Designing a nanobody against bacterial 6-O-methylguanine DNA methyltransferase

The target, 6-O-methylguanine DNA methyltransferase: MSDFFDRVYEVVARIPAGRVTTYGHIAAFLGAKRSARTVGWAMNQAAGTGLPCHRVVNRVGALSGRHAFEGPFVMEERLRSEGIAFKDDGCVDLGRHLWVPT

The starting nanobody, numbered sequentially along its chain: QVQLVESGGGLVQAGGSLRLSCAASGSTFSPRLMGWYRQAPGKQRELVAAITRRGAAVYGDFVKGRFTISRGNAKNTVYLQMNSLSVEDTAVYYCAALSYIGGGRNKLYWGQGTQVTVSS

Predicted structure:
Amino acid sequence: MSDFFDRVYEVVARIPAGRVTTYGHIAAFLGAKRSARTVGWAMNQAAGTGLPCHRVVNRVGALSGRHAFEGPFVMEERLRSEGIAFKDDGCVDLGRHLWVPT
Amino acid sequence: QVQLVESGGGLVQAGGSLRLSCAASGSTFSPRLMGWYRQAPGKQRELVAAITRRGAAVYGDFVKGRFTISRGNAKNTVYLQMNSLSVEDTAVYYCAALSYIGGGRNKLYWGQGTQVTVSS
Repeated sequence: MSDFFDRVYEVVARIPAGRVTTYGHIAAFLGAKRSARTVGWAMNQAAGTGLPCHRVVNRVGALSGRHAFEGPFVMEERLRSEGIAFKDDGCVDLGRHLWVPT
Repeated sequence: QVQLVESGGGLVQAGGSLRLSCAASGSTFSPRLMGWYRQAPGKQRELVAAITRRGAAVYGDFVKGRFTISRGNAKNTVYLQMNSLSVEDTAVYYCAALSYIGGGRNKLYWGQGTQVTVSS
């Protein structure tokens, strides 16, 4: 837990506007593919900072982290303002918007 | 308790530059993220720039390349170089830092703010 959060935040800072990534892709990039829930905890801790935590979604593109934001629609509104497309089920269209950290 | 102290604000003519500084009091403070936020009267506080402990930076869309955030050698100091200022940049600028406080938790600390006023 000591430097893992720092590594997560460094990756999150690199996510471009108009793109999203997933908790699992971040965890895998950091060599800790079983740690997606810990990535989620790090996102929860940083949601109010302006770091682009809204650009991190779950493996199917759902906004599972929305509760860390100031209201139930804040995460979605930020993504839509950046041009993110949503499918009819409310998930981000990952085929168009997925960014995988390298 | 940690205190963040901003400096470098003031009055400047449009087109001019300012450099803001923020330092954390206390020798053991090592934030994961530091940043600058601003609030004009009647508006919501908004991100100007933030920088991670490892040096990755993010900027608000309105910055458009005019501002640069950096961290000092001690890692508990952050700077904001502001160039090409316009009257729309007039606001109180706040320093903020996200730091570990134990028990798996982090806390977001805020400074008291420094006024930046841009005259035409």

All structures and binding outcomes here are computed predictions, not measurements.

1. Do the nanobody edits A56S, V58A and Y100W together improve predicted affinity? No, it drops, and the starting design remains the baseline. In CDR2, S56 gains a hydrogen bond to target E10, but A58 only grazes target A13, against which valine packs. Position 100 in CDR3 makes no lasting contact either way. Framework Y37 gains hydrogen bonds to the target backbone, while binder R32 leaves target F5. Lost packing may outweigh the new bonds.

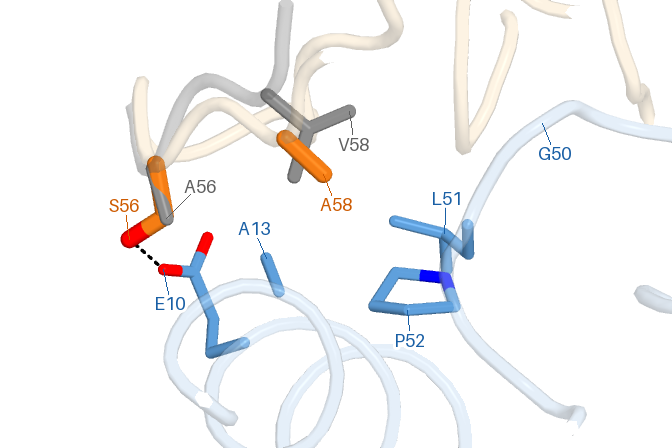
V58A and A56S near target E10, A13 and L51, with old side chains gray, new ones orange and target residues blue. Dashes in these pictures mark polar contacts in a single prediction; the text follows the consensus of the predictions, so the two can differ.

2. Do R32E, R54Y and S99W weaken or strengthen predicted binding? They weaken it greatly, leaving no reliable pose. In the baseline, R32 in CDR1 forms a salt bridge with target D6, R54 in CDR2 pairs with target D3 and E10, and S99 in CDR3 has no steady contact. Removing both positive charges and adding a negative one probably suits this acidic patch poorly.

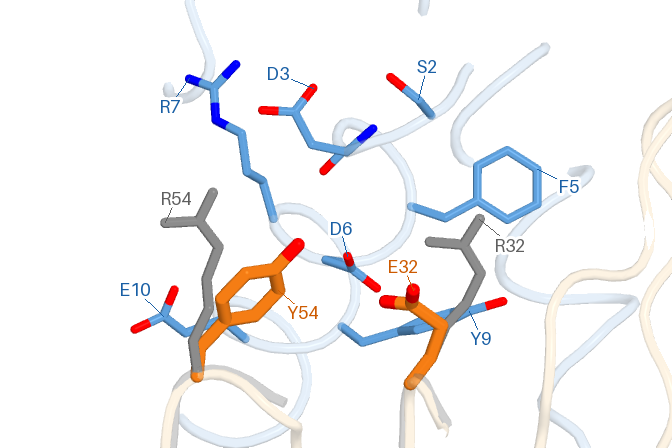
R54Y and R32E overlaid on the baseline pose, near target D3, D6 and E10.

3. Is the V58T variant a gain or a loss for modelled binding? Seemingly a large loss. The nanobody can no longer be placed with confidence. Threonine is about the size of valine but swaps a methyl for a hydroxyl, which suggests that the contact with target A13 needs a nonpolar partner.

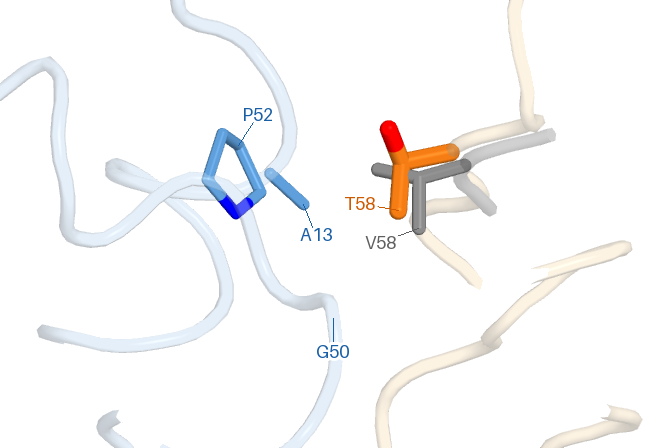
V58T beside target A13, G50 and P52.

4. Up, down or flat: where do R32F, V58R and N106L send predicted binding? Far down, with no dependable pose. The edits remove the charge that pairs with target D6, put a long charged side chain by target A13, and take away the CDR3 amide that hydrogen bonds to target Q45. Any of these could contribute.

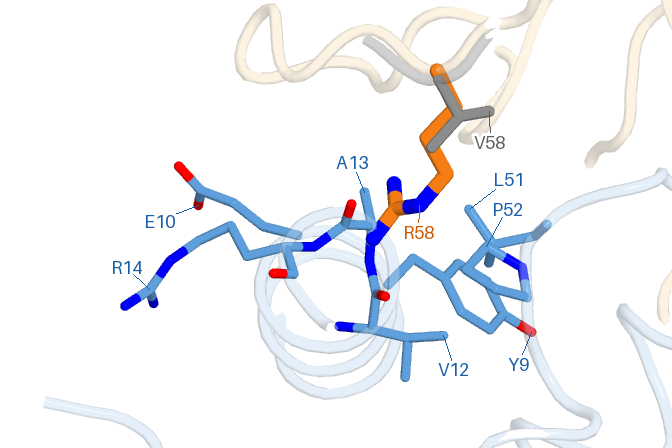
V58R overlaid on the baseline pose, near target E10, A13 and R14.

5. Does F29R improve the computed affinity? Yes, and this variant becomes the baseline. F29 in CDR1 has no steady contact, and R29 only brushes target S2. Extra positive charge near an acidic surface may help, but the contacts do not explain the gain.

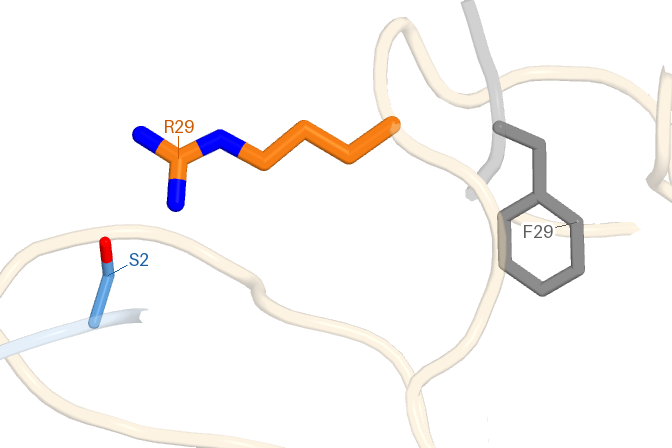
F29R near target S2.

6. Is N106T expected to weaken or strengthen binding? Weaken it. Like asparagine, threonine packs against target Q45 and hydrogen bonds to it. Elsewhere, target D3 trades its salt bridge with binder R54 for bridges with R29 and R32, and R32 loses its bond to the backbone of target S2. These shifts offer no clear cause for the drop.

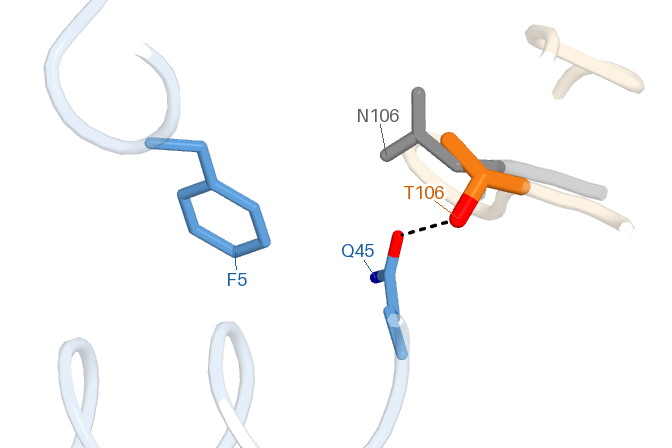
N106T beside target F5 and Q45.

7. Are R32H, L98Q and L108Q a gain or a loss for predicted binding? Seemingly a heavy loss, and no convincing pose emerges. In the baseline's CDR3, L98 rests against target Y9 and A46, and L108 against target T49. Glutamines make these contacts polar, while a mostly neutral histidine is unlikely to keep the salt bridge to target D6.

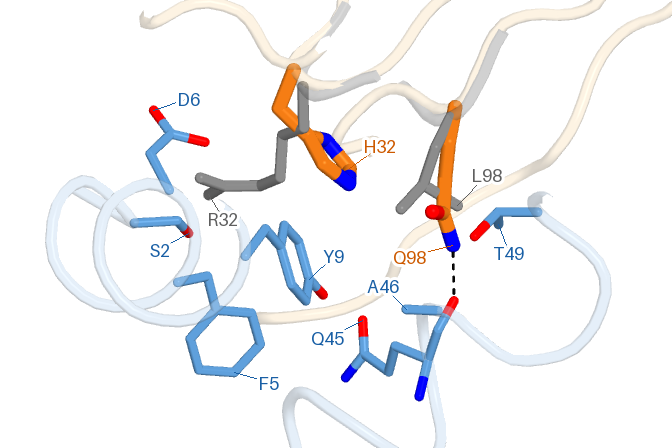
R32H and L98Q among target D6, Y9, A46 and T49.

8. Does modelled binding go up, go down or stay flat with V58M? Down. Methionine keeps the contact with target A13 and also reaches target L51, while binder L98 picks up target Q45. More contact need not mean a better fit, and this site may prefer compact valine to a long, flexible side chain.

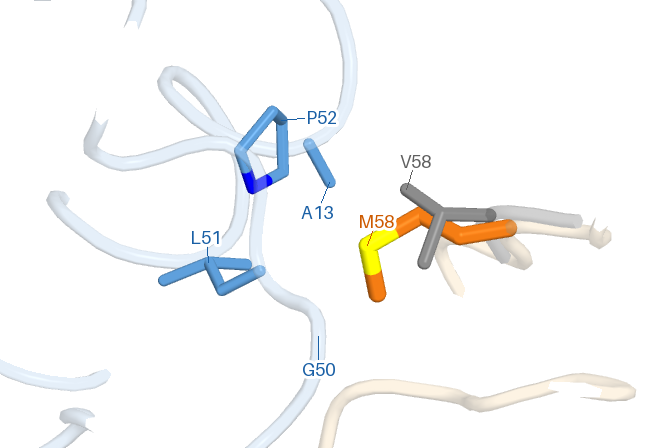
V58M beside target A13 and L51.

9. Do R32Y, L33Y and N106G improve predicted affinity? No, it falls steeply, and the pose becomes uncertain. Tyrosine cannot replace the salt bridge to target D6, and glycine has no side chain to offer target Q45. In CDR1, L33 normally lies against target T49 and L51, where a ring may be too bulky.

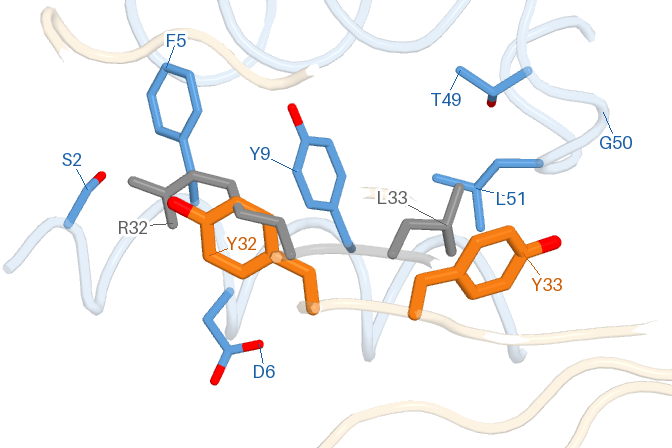
R32Y and L33Y near target D6, Y9, T49 and L51.

10. Do R32K, G104A and N106Q weaken or strengthen computed binding? They weaken it sharply. K32 keeps the salt bridge to target D6 but loses arginine's hydrogen bond to the backbone of target S2. In CDR3, A104 adds packing against target W41, and Q106 a hydrogen bond to target Y9. Binder R54, however, lets go of target D3 and R7. The losses may matter more than the additions, though no single edit can be blamed.

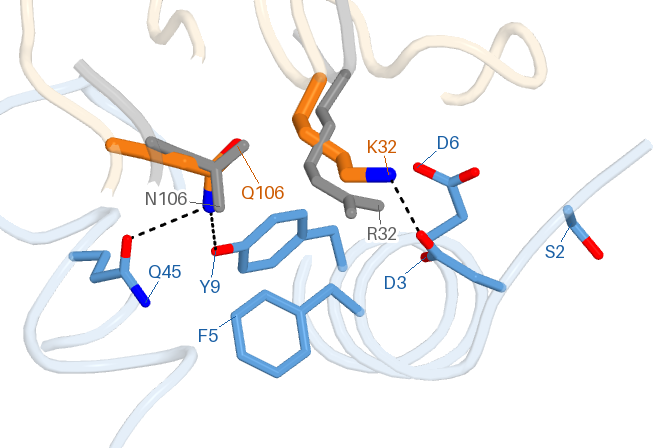
R32K and N106Q near target S2, D6, Y9 and Q45.

11. Is L33S a gain or a loss for predicted binding? Apparently a large loss. Leucine packs against target T49 and L51, whereas serine scarcely reaches L51. Binder T52 gains contact with that target leucine, but this seems a poor substitute for nonpolar packing from position 33.

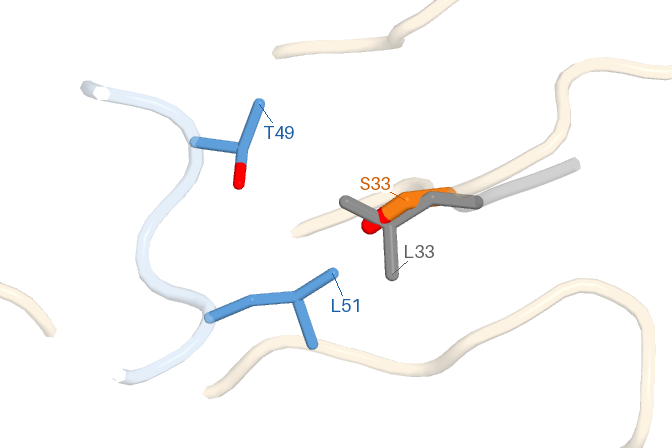
L33S beside target T49 and L51.

12. Up, down or flat: how does L98T move expected binding? Far down, with no trustworthy pose. The baseline leucine spans target Y9 and A46, and threonine is probably too short and polar to fill that space.

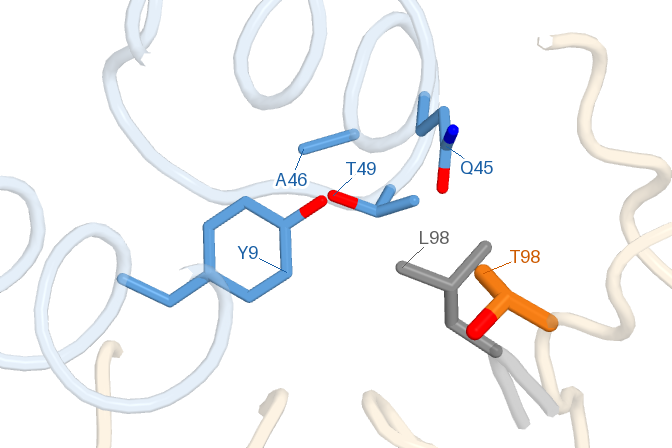
L98T among target Y9, Q45, A46 and T49.

13. Does V58Y improve modelled affinity? No, it drops a long way. Tyrosine touches target L51 and P52 as well as A13. Binder T52 gains packing against target E10, while binder R54 loses it against target R7. As with methionine, the added bulk may disturb the fit of CDR2.

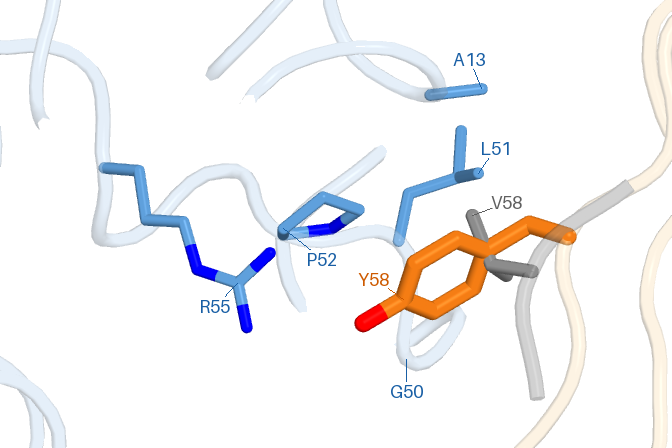
V58Y beside target A13, L51 and P52.

14. Do L33P, R53K and S99A weaken or strengthen predicted binding? They strengthen it, and all three join F29R in the baseline. P33 keeps leucine's contacts with target T49 and L51 and adds target Y9. In CDR2, K53 preserves arginine's packing and salt bridge with target D6, while position 99 still has no steady contact. Binder T52 and L98 gain packing against target L51 and Q45 respectively, although binder G104 loses a backbone hydrogen bond to Q45. A snugger fit around proline is plausible, but no variant isolates that edit.

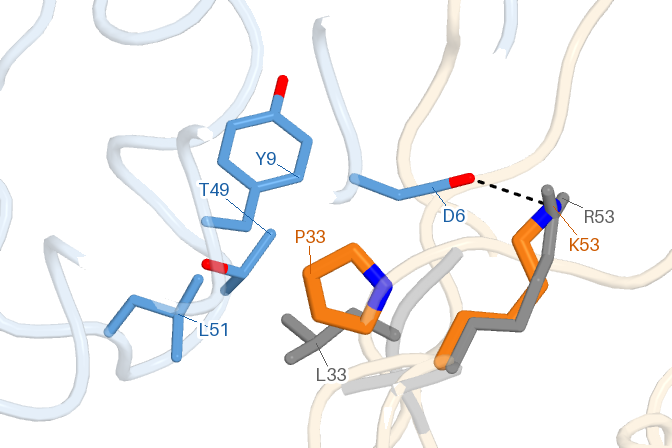
L33P and R53K near target D6, Y9, T49 and L51.

15. Is the variant with R32W, P33A and N106S a gain or a loss for computed binding? Seemingly a major loss. W32 lies against target S2, F5, D6 and Y9 but makes neither arginine's salt bridge nor its hydrogen bond. A33 gives up proline's packing and only skims target L51. S106 retains the hydrogen bonds to target Q45, though N106T shows that keeping them is no guarantee.

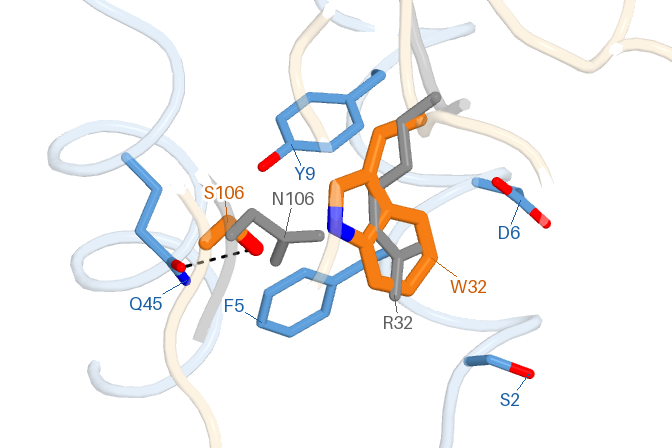
R32W and N106S near target F5, D6, Y9 and Q45.

16. Is predicted binding up, down or flat with N106L alone? Far down. Leucine keeps the backbone hydrogen bond to target Q45 and packs against target F5 and Q45, but cannot form asparagine's side-chain bond. Binder R54 also slips off target R7. The site seems to favor both the shape and the polarity of asparagine.

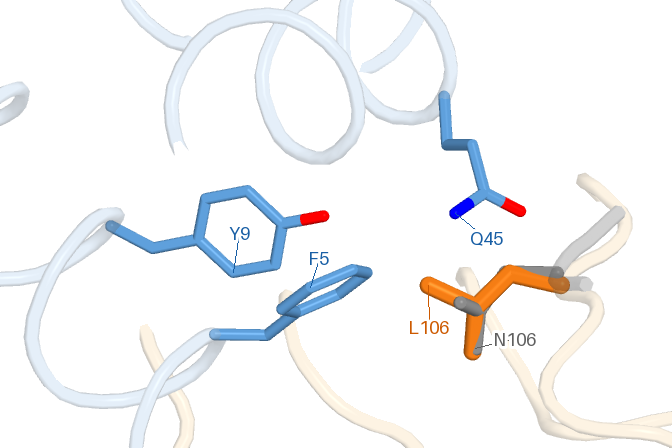
N106L beside target F5, Y9 and Q45.

17. Do A50K, R54A and L98F improve expected affinity? No, it falls greatly, and no reliable pose is found. In CDR2, A50 sits against target G50, where lysine may not fit, and R54A removes the salt bridge to target D3. Phenylalanine may crowd leucine's place among target Y9, Q45, A46 and T49. These effects cannot be separated.

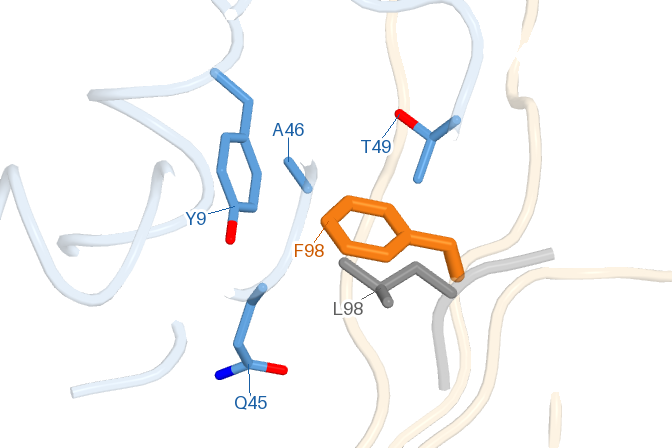
L98F among target Y9, Q45, A46 and T49.

The best design is variant 14, which carries F29R, L33P, R53K and S99A and has a confidently modelled interface. It is predicted to bind far better than the starting nanobody.

Its sequence: QVQLVESGGGLVQAGGSLRLSCAASGSTRSPRPMGWYRQAPGKQRELVAAITKRGAAVYGDFVKGRFTISRGNAKNTVYLQMNSLSVEDTAVYYCAALAYIGGGRNKLYWGQGTQVTVSS

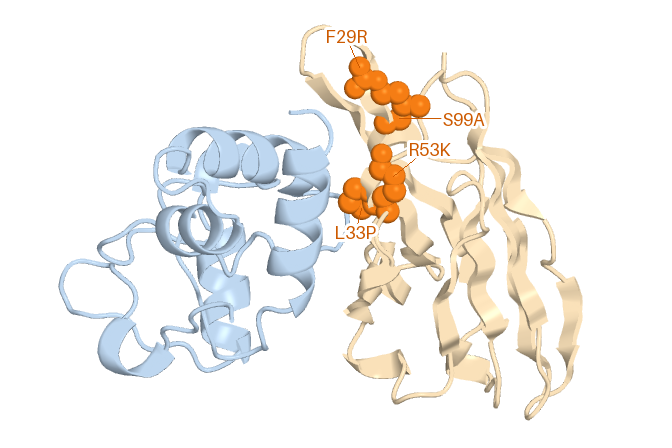
The final complex, with the target pale blue, the nanobody pale orange and the side chains changed by F29R, L33P, R53K and S99A as orange spheres.

The predictions favor positive charge facing the target's acidic helix. Binder R32 and K53 pair with target D6, and binder R54 with target D3. R32 also packs against target F5 and Y9 and bonds to the backbone of target S2. Every variant replacing R32 or R54 fares much worse, though always with other edits present. Arginine at nearby binder position 29 helps despite little contact.

They also favor nonpolar side chains of closely matched size: proline or leucine at binder position 33 against target T49 and L51, valine at 58 against target A13, and leucine at 98 against target Y9 and A46. Binder Y37, L47, A50 and L108 hold the target loop from G48 to G50, but none is tested alone. At binder position 106, facing target Q45, asparagine is preferred. The changes to avoid are lost positive charge at 32 or 54, small polar residues at 33, 58 or 98, and extra bulk at 58, even when it adds contacts.